# Recognizing an Acid-Flanked Hydrophobic Patch on a MarR Family Regulator

This site on a MarR family transcriptional regulator posed a mixed chemical problem. Nonpolar side chains from a loop and a neighbouring helix lay between acidic groups, so a partner had to cover a greasy surface while accommodating charges that are costly to remove from water. The candidate was a helical minibinder of 63 residues.

Target sequence: MDDTDALRVSICTNSALRRATRRVGQLYDDALEPVGLRATQYSILSQIDRAGGAPLVGRMAELLVMDLSALGHTLRALQKEGLVEVTPDEHDRRSRRVRLTAAGRARFEQAQVLWSGAHQRFEAAFGAEHAGQLRAVLDVIASPGFAQRFRDGT

Starting binder sequence: MLTPKEKLEKAERQYKEFVELAIEYFKKKAEEGDKEAYKKLPEAISFATERYKKRVRKVLENL

Modelled complex:
């Protein structure tokens, strides 16, 4: 019996997503090994880079759909490695901002080299058009609009 | 499960692949006008080398 067939009997969407997430996370963690970053850490550095400057940590948690305390924990580890700096916001001292250090930017650039290969391998294995469709569906699921519809029962 | 020999071979392969990709990446960045590319390349290789050495030592310590 094919492992895929056994998994298809489960109709739990949450279980399916978590299994897929663990598999892809393992593959990307392995691909990034030469630069010593995990897939989650790469995603966080990438988001800081895309935002530019020093984005608010709370804003990042929203965009990444991460629990704020979980994001804080990961940022603390990155800060201990000297890859990011977390500082109080100038206008609201209760808020935190995060920025890439020079070392963090260098590490992110090194990781981009490897990430590009992992991305291409994923698309080759899954099919490039199908991969794009998958990401579009996942964006819908991750959106605040979907969360609201779920809670409303509509 | 990887044997120690397989772990060493994988570490070496991943390191060599990174070095090749980094050379090409920073060469292209230099051609695109990044004046710091030639400084960044040896730093990237140095970091990967130290990480490769750590991976090898860890395998040998667990024999």
């Amino acid at each position: 019996m094919d492992d895929t067939d056994a998994l298809r009997v489960s109709i739990c969407t949450n279980s399916a997503l978590r299994r897929a997430t663990r598999r892809v996370g393992q593959l990307y963690d392995d691909a990034l090994e030469p630069v010593g970053l995990r897939a989650t850490q790469y995603s966080i550095l990438s988001q800081i880079d895309r935002a530019g400057g020093a984005p608010l940590v709370g804003r990042m948690a929203e965009l990444l759909v991460m629990d704020l305390s979980a994001l804080g924990h990961t940022l603390r580890a990155l800060q201990k490695e000297g890859l990011v700096e977390v500082t109080p916001d100038e206008h609201d001292r209760r808020s935190r901002r995060v920025r890439l250090t020079a070392a963090g930017r260098a590490r992110f650039e090194q990781a981009q080299v490897l990430w590009s290969g992992a991305h291409q391998r994923f698309e080759a294995a899954f099919g490039a058009e199908h991969a794009g469709q998958l990401r579009a569906v996942l964006d819908v699921i991750a959106s605040p609009g979907f969360a609201q519809r779920f809670r409303d029962g509509t | 499960m990887l044997t120690p020999k397989e772990k060493l071979e994988k570490a070496e392969r991943q390191y060599k692949e990174f070095v090749e990709l980094a050379i090409e990446y920073f060469k292209k960045k230099a051609e695109e006008g990044d004046k710091e590319a030639y400084k960044k390349l040896p730093e990237a290789i140095s970091f990967a080398t130290e990480r490769y050495k750590k991976r090898v030592r860890k395998v040998l310590e667990n024999l």

All structures and outcomes were computed by comparing modelled complexes, and none was measured.

In the starting model, binder helix 1 placed K10 and Q14 against target D30, F18 on target P34, V35, Q110 and L114, and L21 and Y25 on target V113. From helix 2, K40 paired with target E109, A44 rested on target Q110, F47 met target V35 and R107, and R51 and R55 paired with target E33. Each variant was made from the best binder so far, called the parent, and compared with it.

## 1. R55->H

When R55->H was introduced, the predicted complex was about as tight as before. The arginine, on helix 2, had formed a salt bridge with target E33, whereas histidine found no lasting partner. Binder L21 also lost its contact with target V113. Neither interaction seemed essential, and the parent was retained.

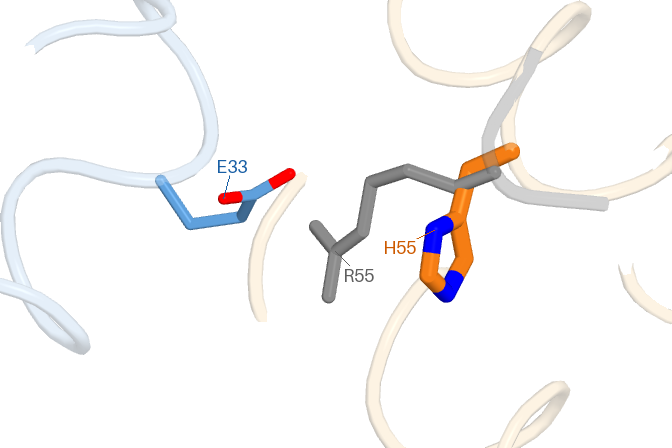
R55->H beside target E33, with the old side chain in gray, the new one in orange and the target in blue. Throughout, dashed lines are the polar contacts of just the one model drawn; the text counts only contacts that most of the models share.

## 2. K10->H

After K10->H, the binder was predicted to hold the target far more loosely than the parent did. The helix 1 lysine had formed a salt bridge with target D30, and the variant could not be placed reliably. Histidine, shorter and mostly uncharged, probably could not sustain that pairing.

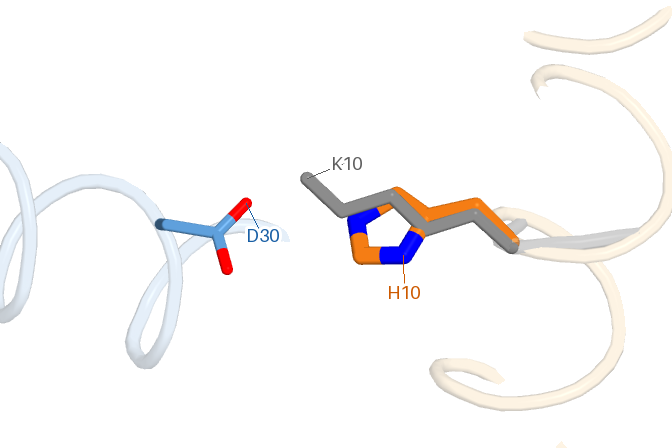
K10->H near target D30, with the variant laid onto the parent's pose.

## 3. F47->V

In the presence of F47->V, modelled binding appeared greatly enhanced. Valine on helix 2 touched target V35 and R107 as phenylalanine had, while binder Y25 gained a hydrogen bond to target E109. The smaller side chain may have let the helices settle more comfortably against the site. This variant became the parent.

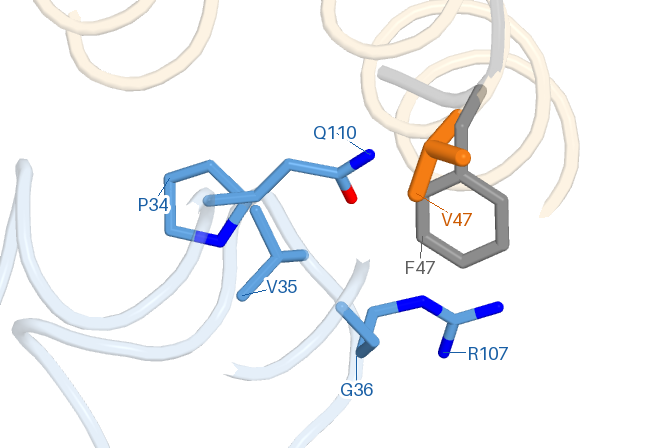
F47->V among target P34, V35, G36, R107 and Q110.

## 4. R55->V

With R55->V introduced, the computed complex was about as tight as the parent's. Valine gave up the salt bridge to target E33, and the binder shifted: its K10 and Q14 left target D30 for E33, with Q14 also touching target P34. The exchange of acidic partners may have offset the loss. The mutation was not kept.

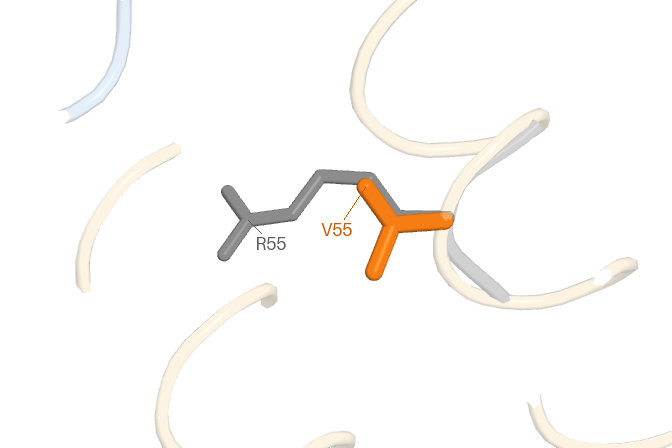
R55->V, with the parent laid onto the new pose.

## 5. K40->D

After K40->D, the binder's predicted hold was far looser than the parent's. Lysine on helix 2 had paired with target E109, and no convincing arrangement emerged with aspartate. Reversing the charge presumably turned an attraction into a repulsion.

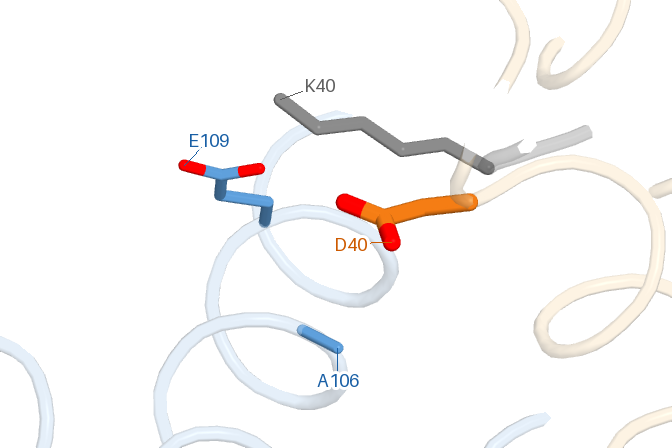
K40->D beside target A106 and E109.

## 6. Q14->R

In the presence of Q14->R, computed binding appeared sharply diminished. The helix 1 glutamine had hydrogen bonded to both the backbone and the side chain of target D30. With arginine, the binder's position became uncertain. Although its charge suited the acidic surroundings, arginine may have been too long to reproduce the amide's geometry.

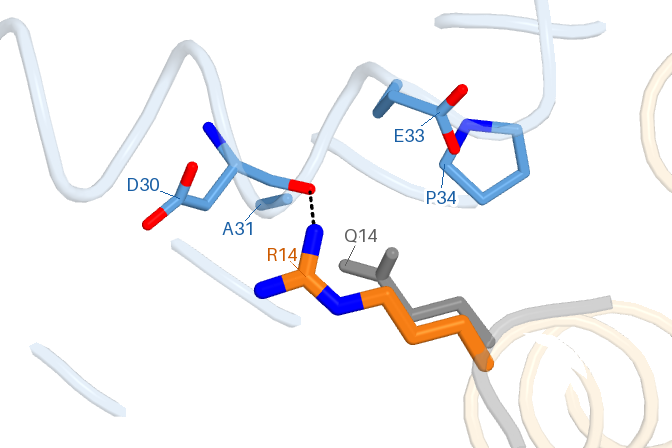
Q14->R with target D30, A31, E33 and P34.

## 7. R55->N

When R55->N was introduced, the predicted strength of the complex was essentially unchanged, and the parent stood. Asparagine replaced the salt bridge to target E33 with a hydrogen bond. Taken with histidine and valine, it suggested that this position did not need a charge, perhaps because binder R51 already paired with the same glutamate.

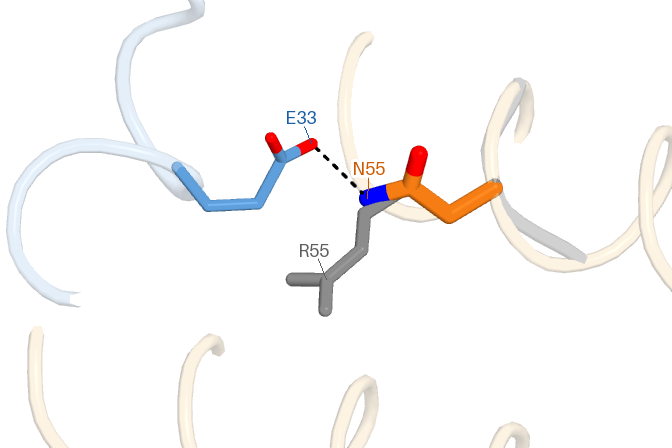
R55->N next to target E33.

## 8. R51->Y

After R51->Y, the binder was expected to grip far more loosely than the parent. This helix 2 arginine had lain along target E33, P34 and G36 and formed a salt bridge with the glutamate. The tyrosine variant had no well-defined placement. A rigid, neutral ring probably could not replace a flexible chain ending in a positive charge.

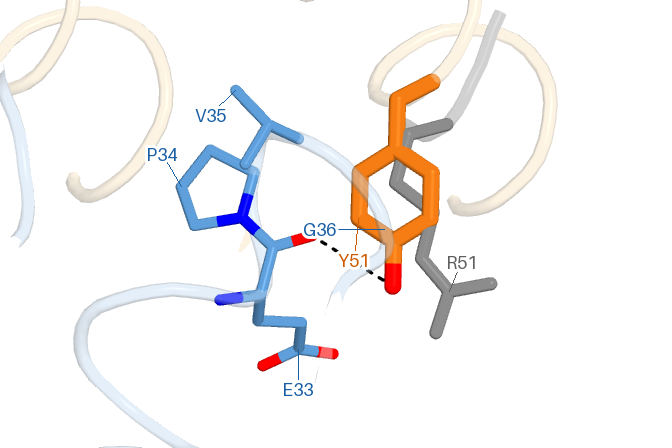
R51->Y against target E33, P34, V35 and G36.

## 9. Q14->D

In the presence of Q14->D, predicted binding appeared diminished. Hydrogen bonds to target D30 gave way to a close approach of negative charges, and binder F18 lost contact with target Q110. Repulsion was a likely cause, but since arginine had also fared poorly, the position seemed to depend on hydrogen bond geometry as well.

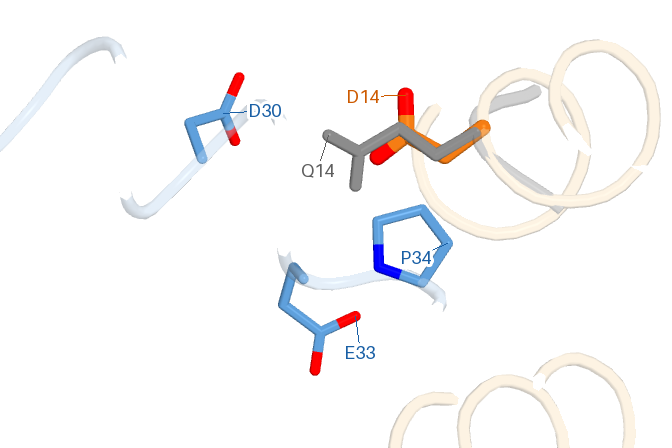
Q14->D near target D30, E33 and P34.

## 10. F18->W/L21->F/E43->R

When F18->W/L21->F/E43->R was introduced, the modelled complex was far weaker. In the parent, F18 had nestled among target P34, V35, Q110, V113 and L114, L21 had touched target V113, and E43 had grazed target A106 and Q110. The variant could not be positioned with confidence. Larger rings may have crowded the patch, but no single mutation could be blamed.

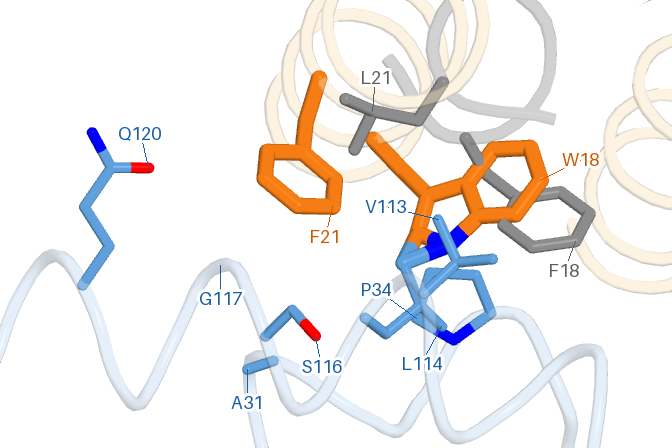
F18->W/L21->F amid target residues including P34, V113 and L114.

## 11. F18->A

After F18->A, the modelled binder held on far more loosely than the parent. The helix 1 phenyl ring had spanned the target's loop at P34 and V35 and its helix at Q110, V113 and L114. With only a methyl group left, no dependable binding mode was found, suggesting that the ring anchored the interface by burying this surface.

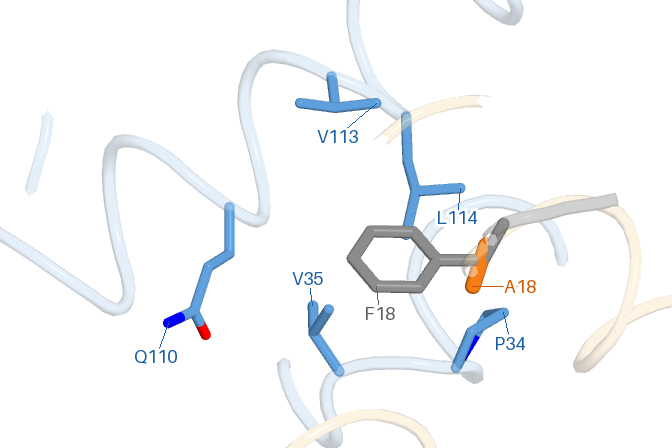
F18->A laid onto the parent's pose, with target P34, V35, Q110, V113 and L114.

## 12. F18->P/Y25->N/A44->Q

In the presence of F18->P/Y25->N/A44->Q, computed binding appeared greatly diminished. The mutations removed the central phenyl ring, replaced the tyrosine that met target E109 and V113, and enlarged the alanine facing target Q110. The new contacts could not be established. Losing F18 might have sufficed, and proline tends to disrupt helices, but the effects were not separated.

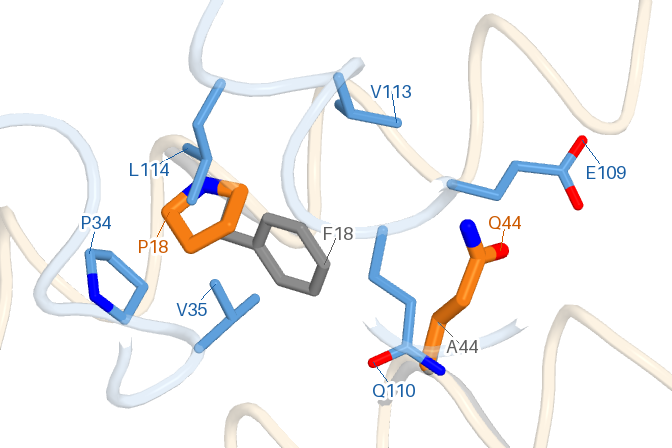
F18->P/A44->Q laid onto the parent's pose, with target P34, V35, E109, Q110, V113 and L114.

## 13. K40->A

When K40->A was introduced, the predicted complex was far weaker. Alanine could not form the salt bridge to target E109, and the binder's placement was again unresolved. Because alanine adds no repulsion, loss of the positive side chain seemed enough to explain both this result and that of aspartate.

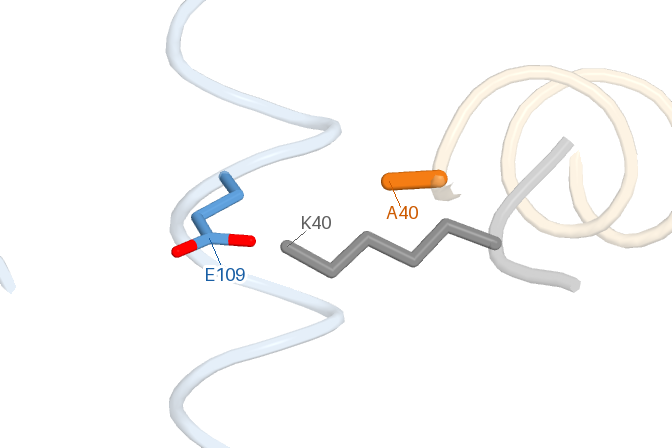
K40->A opposite target E109.

## 14. Y25->F

After Y25->F, the binder was predicted to hold on about as tightly as the parent, which was retained. The hydrogen bond to target E109 disappeared, but the ring still lay on target E109 and V113 and now reached Q112. Binder K40 gained packing against target E109, while binder F18 lost target Q110. The hydroxyl seemed dispensable.

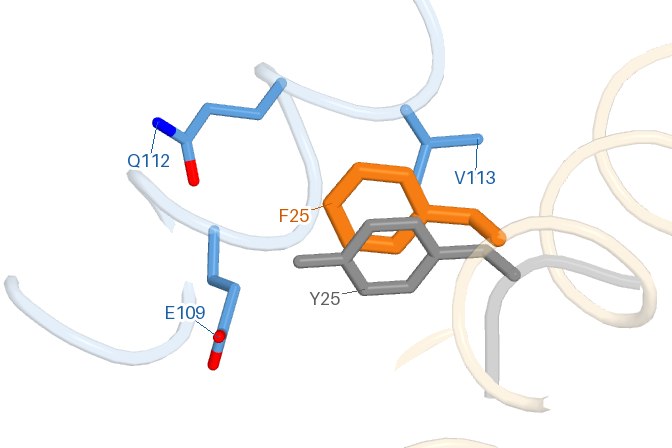
Y25->F with target E109, Q112 and V113.

## 15. K40->R

In the presence of K40->R, modelled binding appeared enhanced. Arginine kept the salt bridge to target E109 and also lay against that residue, while binder D34 no longer sat close to its like charge. The broad guanidinium group probably supplied the charge that alanine and aspartate lacked, with more contact than lysine. This variant became the parent.

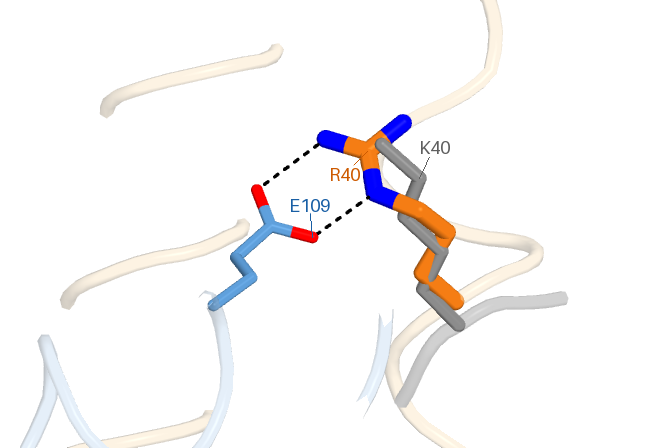
K40->R beside target E109.

## 16. L21->A

With L21->A introduced, the computed complex was scarcely different in strength. In this parent, the helix 1 leucine only brushed target V113 and L114, and alanine still brushed V113. There was apparently little packing to lose, and the parent stayed as it was.

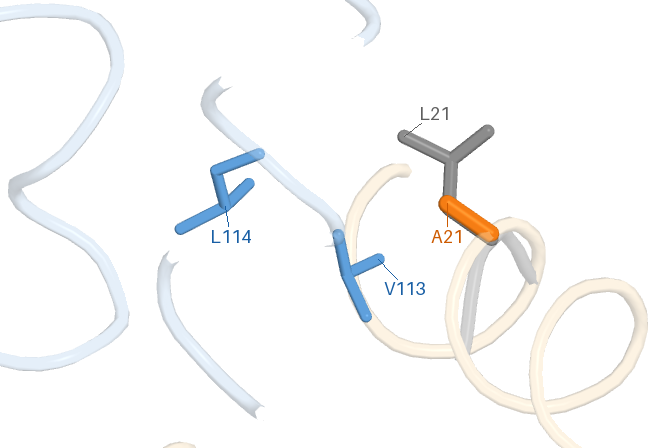
L21->A near target V113 and L114.

## 17. F26->N

After F26->N, the binder's predicted grip was far looser than the parent's. The helix 1 phenylalanine had rested against target E109, and the asparagine variant could not be placed reliably. The ring may also have braced the binder's own helices, a job poorly suited to a small polar amide.

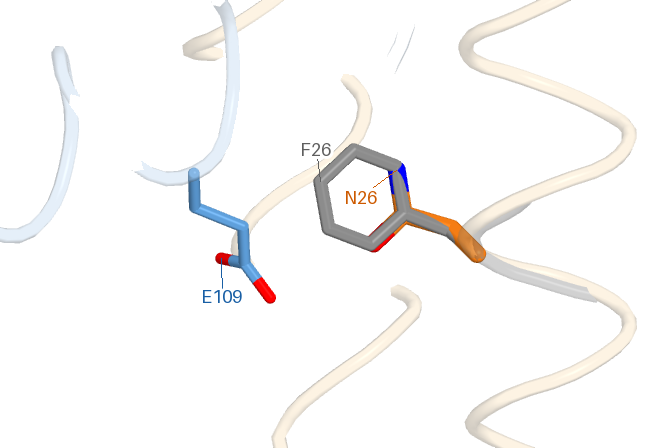
F26->N laid onto the parent's pose, beside target E109.

## 18. L21->A/A22->S/P42->E

In the presence of L21->A/A22->S/P42->E, predicted binding appeared enhanced, and the variant became the parent. The contacts did not explain the gain: binder A21 and S22 only grazed target V113, and position 42 had no stable target contact before or after. L21->A alone had been neutral. Replacing proline might have steadied helix 2, but no variant isolated that mutation.

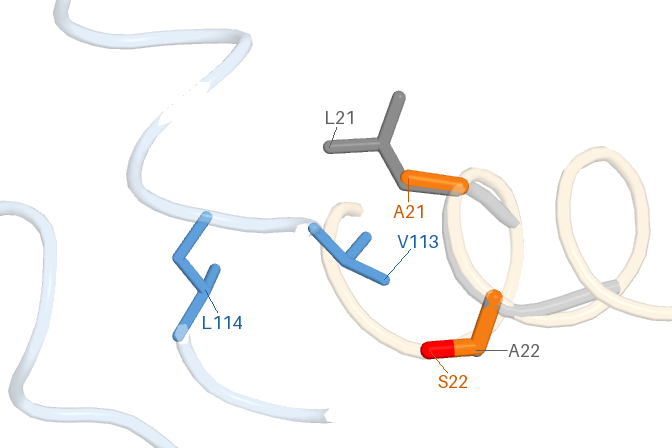
L21->A/A22->S near target V113 and L114.

## 19. A48->I

When A48->I was introduced, the modelled complex was far weaker. The helix 2 alanine had lightly touched target P34, whereas isoleucine made no lasting contact. Binder V47 lost target V35 and R107, and binder Q14 lost a hydrogen bond to target D30 while gaining contact with P34. Binder R51 met target V35 but approached the like charge of target R107. The added bulk probably disturbed the seating of its neighbours.

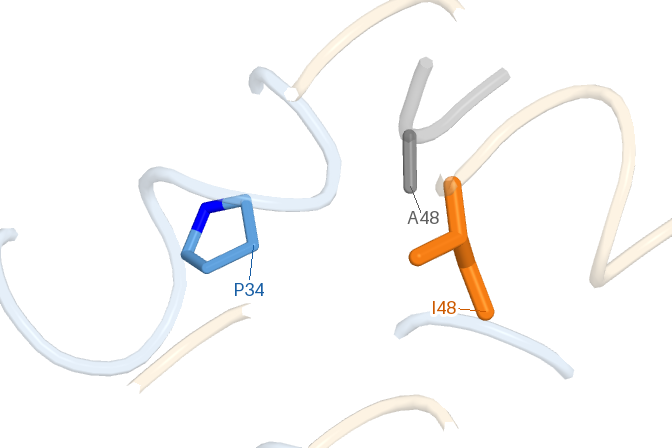
A48->I beside target P34.

## The resulting binder

The best design was variant 18, which carried L21->A/A22->S/K40->R/P42->E/F47->V and was predicted, with a confidently modelled interface, to bind far better than the starting binder.

Final binder sequence: MLTPKEKLEKAERQYKEFVEASIEYFKKKAEEGDKEAYKRLEEAISVATERYKKRVRKVLENL

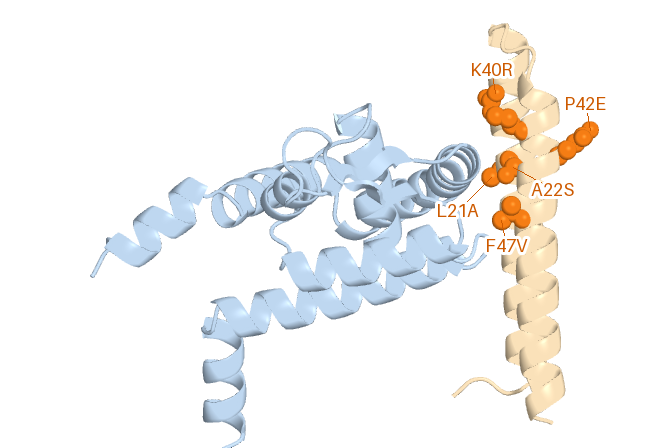
The final complex, with the target in pale blue, the binder in pale orange and the side chains that differ from the start as orange spheres.

## What the target asked of a binder

The predictions favoured phenylalanine at binder position 18, spanning the target's patch of P34, V35, V113 and L114. On helix 2, they preferred compact side chains: valine over phenylalanine at 47 and alanine over isoleucine at 48. Near target E109, they favoured phenylalanine at binder position 26 and accepted either tyrosine or phenylalanine at 25.

The flanking acids were best served by particular partners: binder K10 and the neutral amide of Q14 for target D30, binder R51 for target E33, and a positive residue at binder position 40, preferably arginine, for target E109. Binder position 55 tolerated every replacement tried, and 21 accepted alanine.

The changes to avoid, by these predictions, were removing the ring at 18 or 26, losing the positive charge at 10, 40 or 51, placing arginine or aspartate at 14, and adding bulk at 47 or 48 beside the target's loop.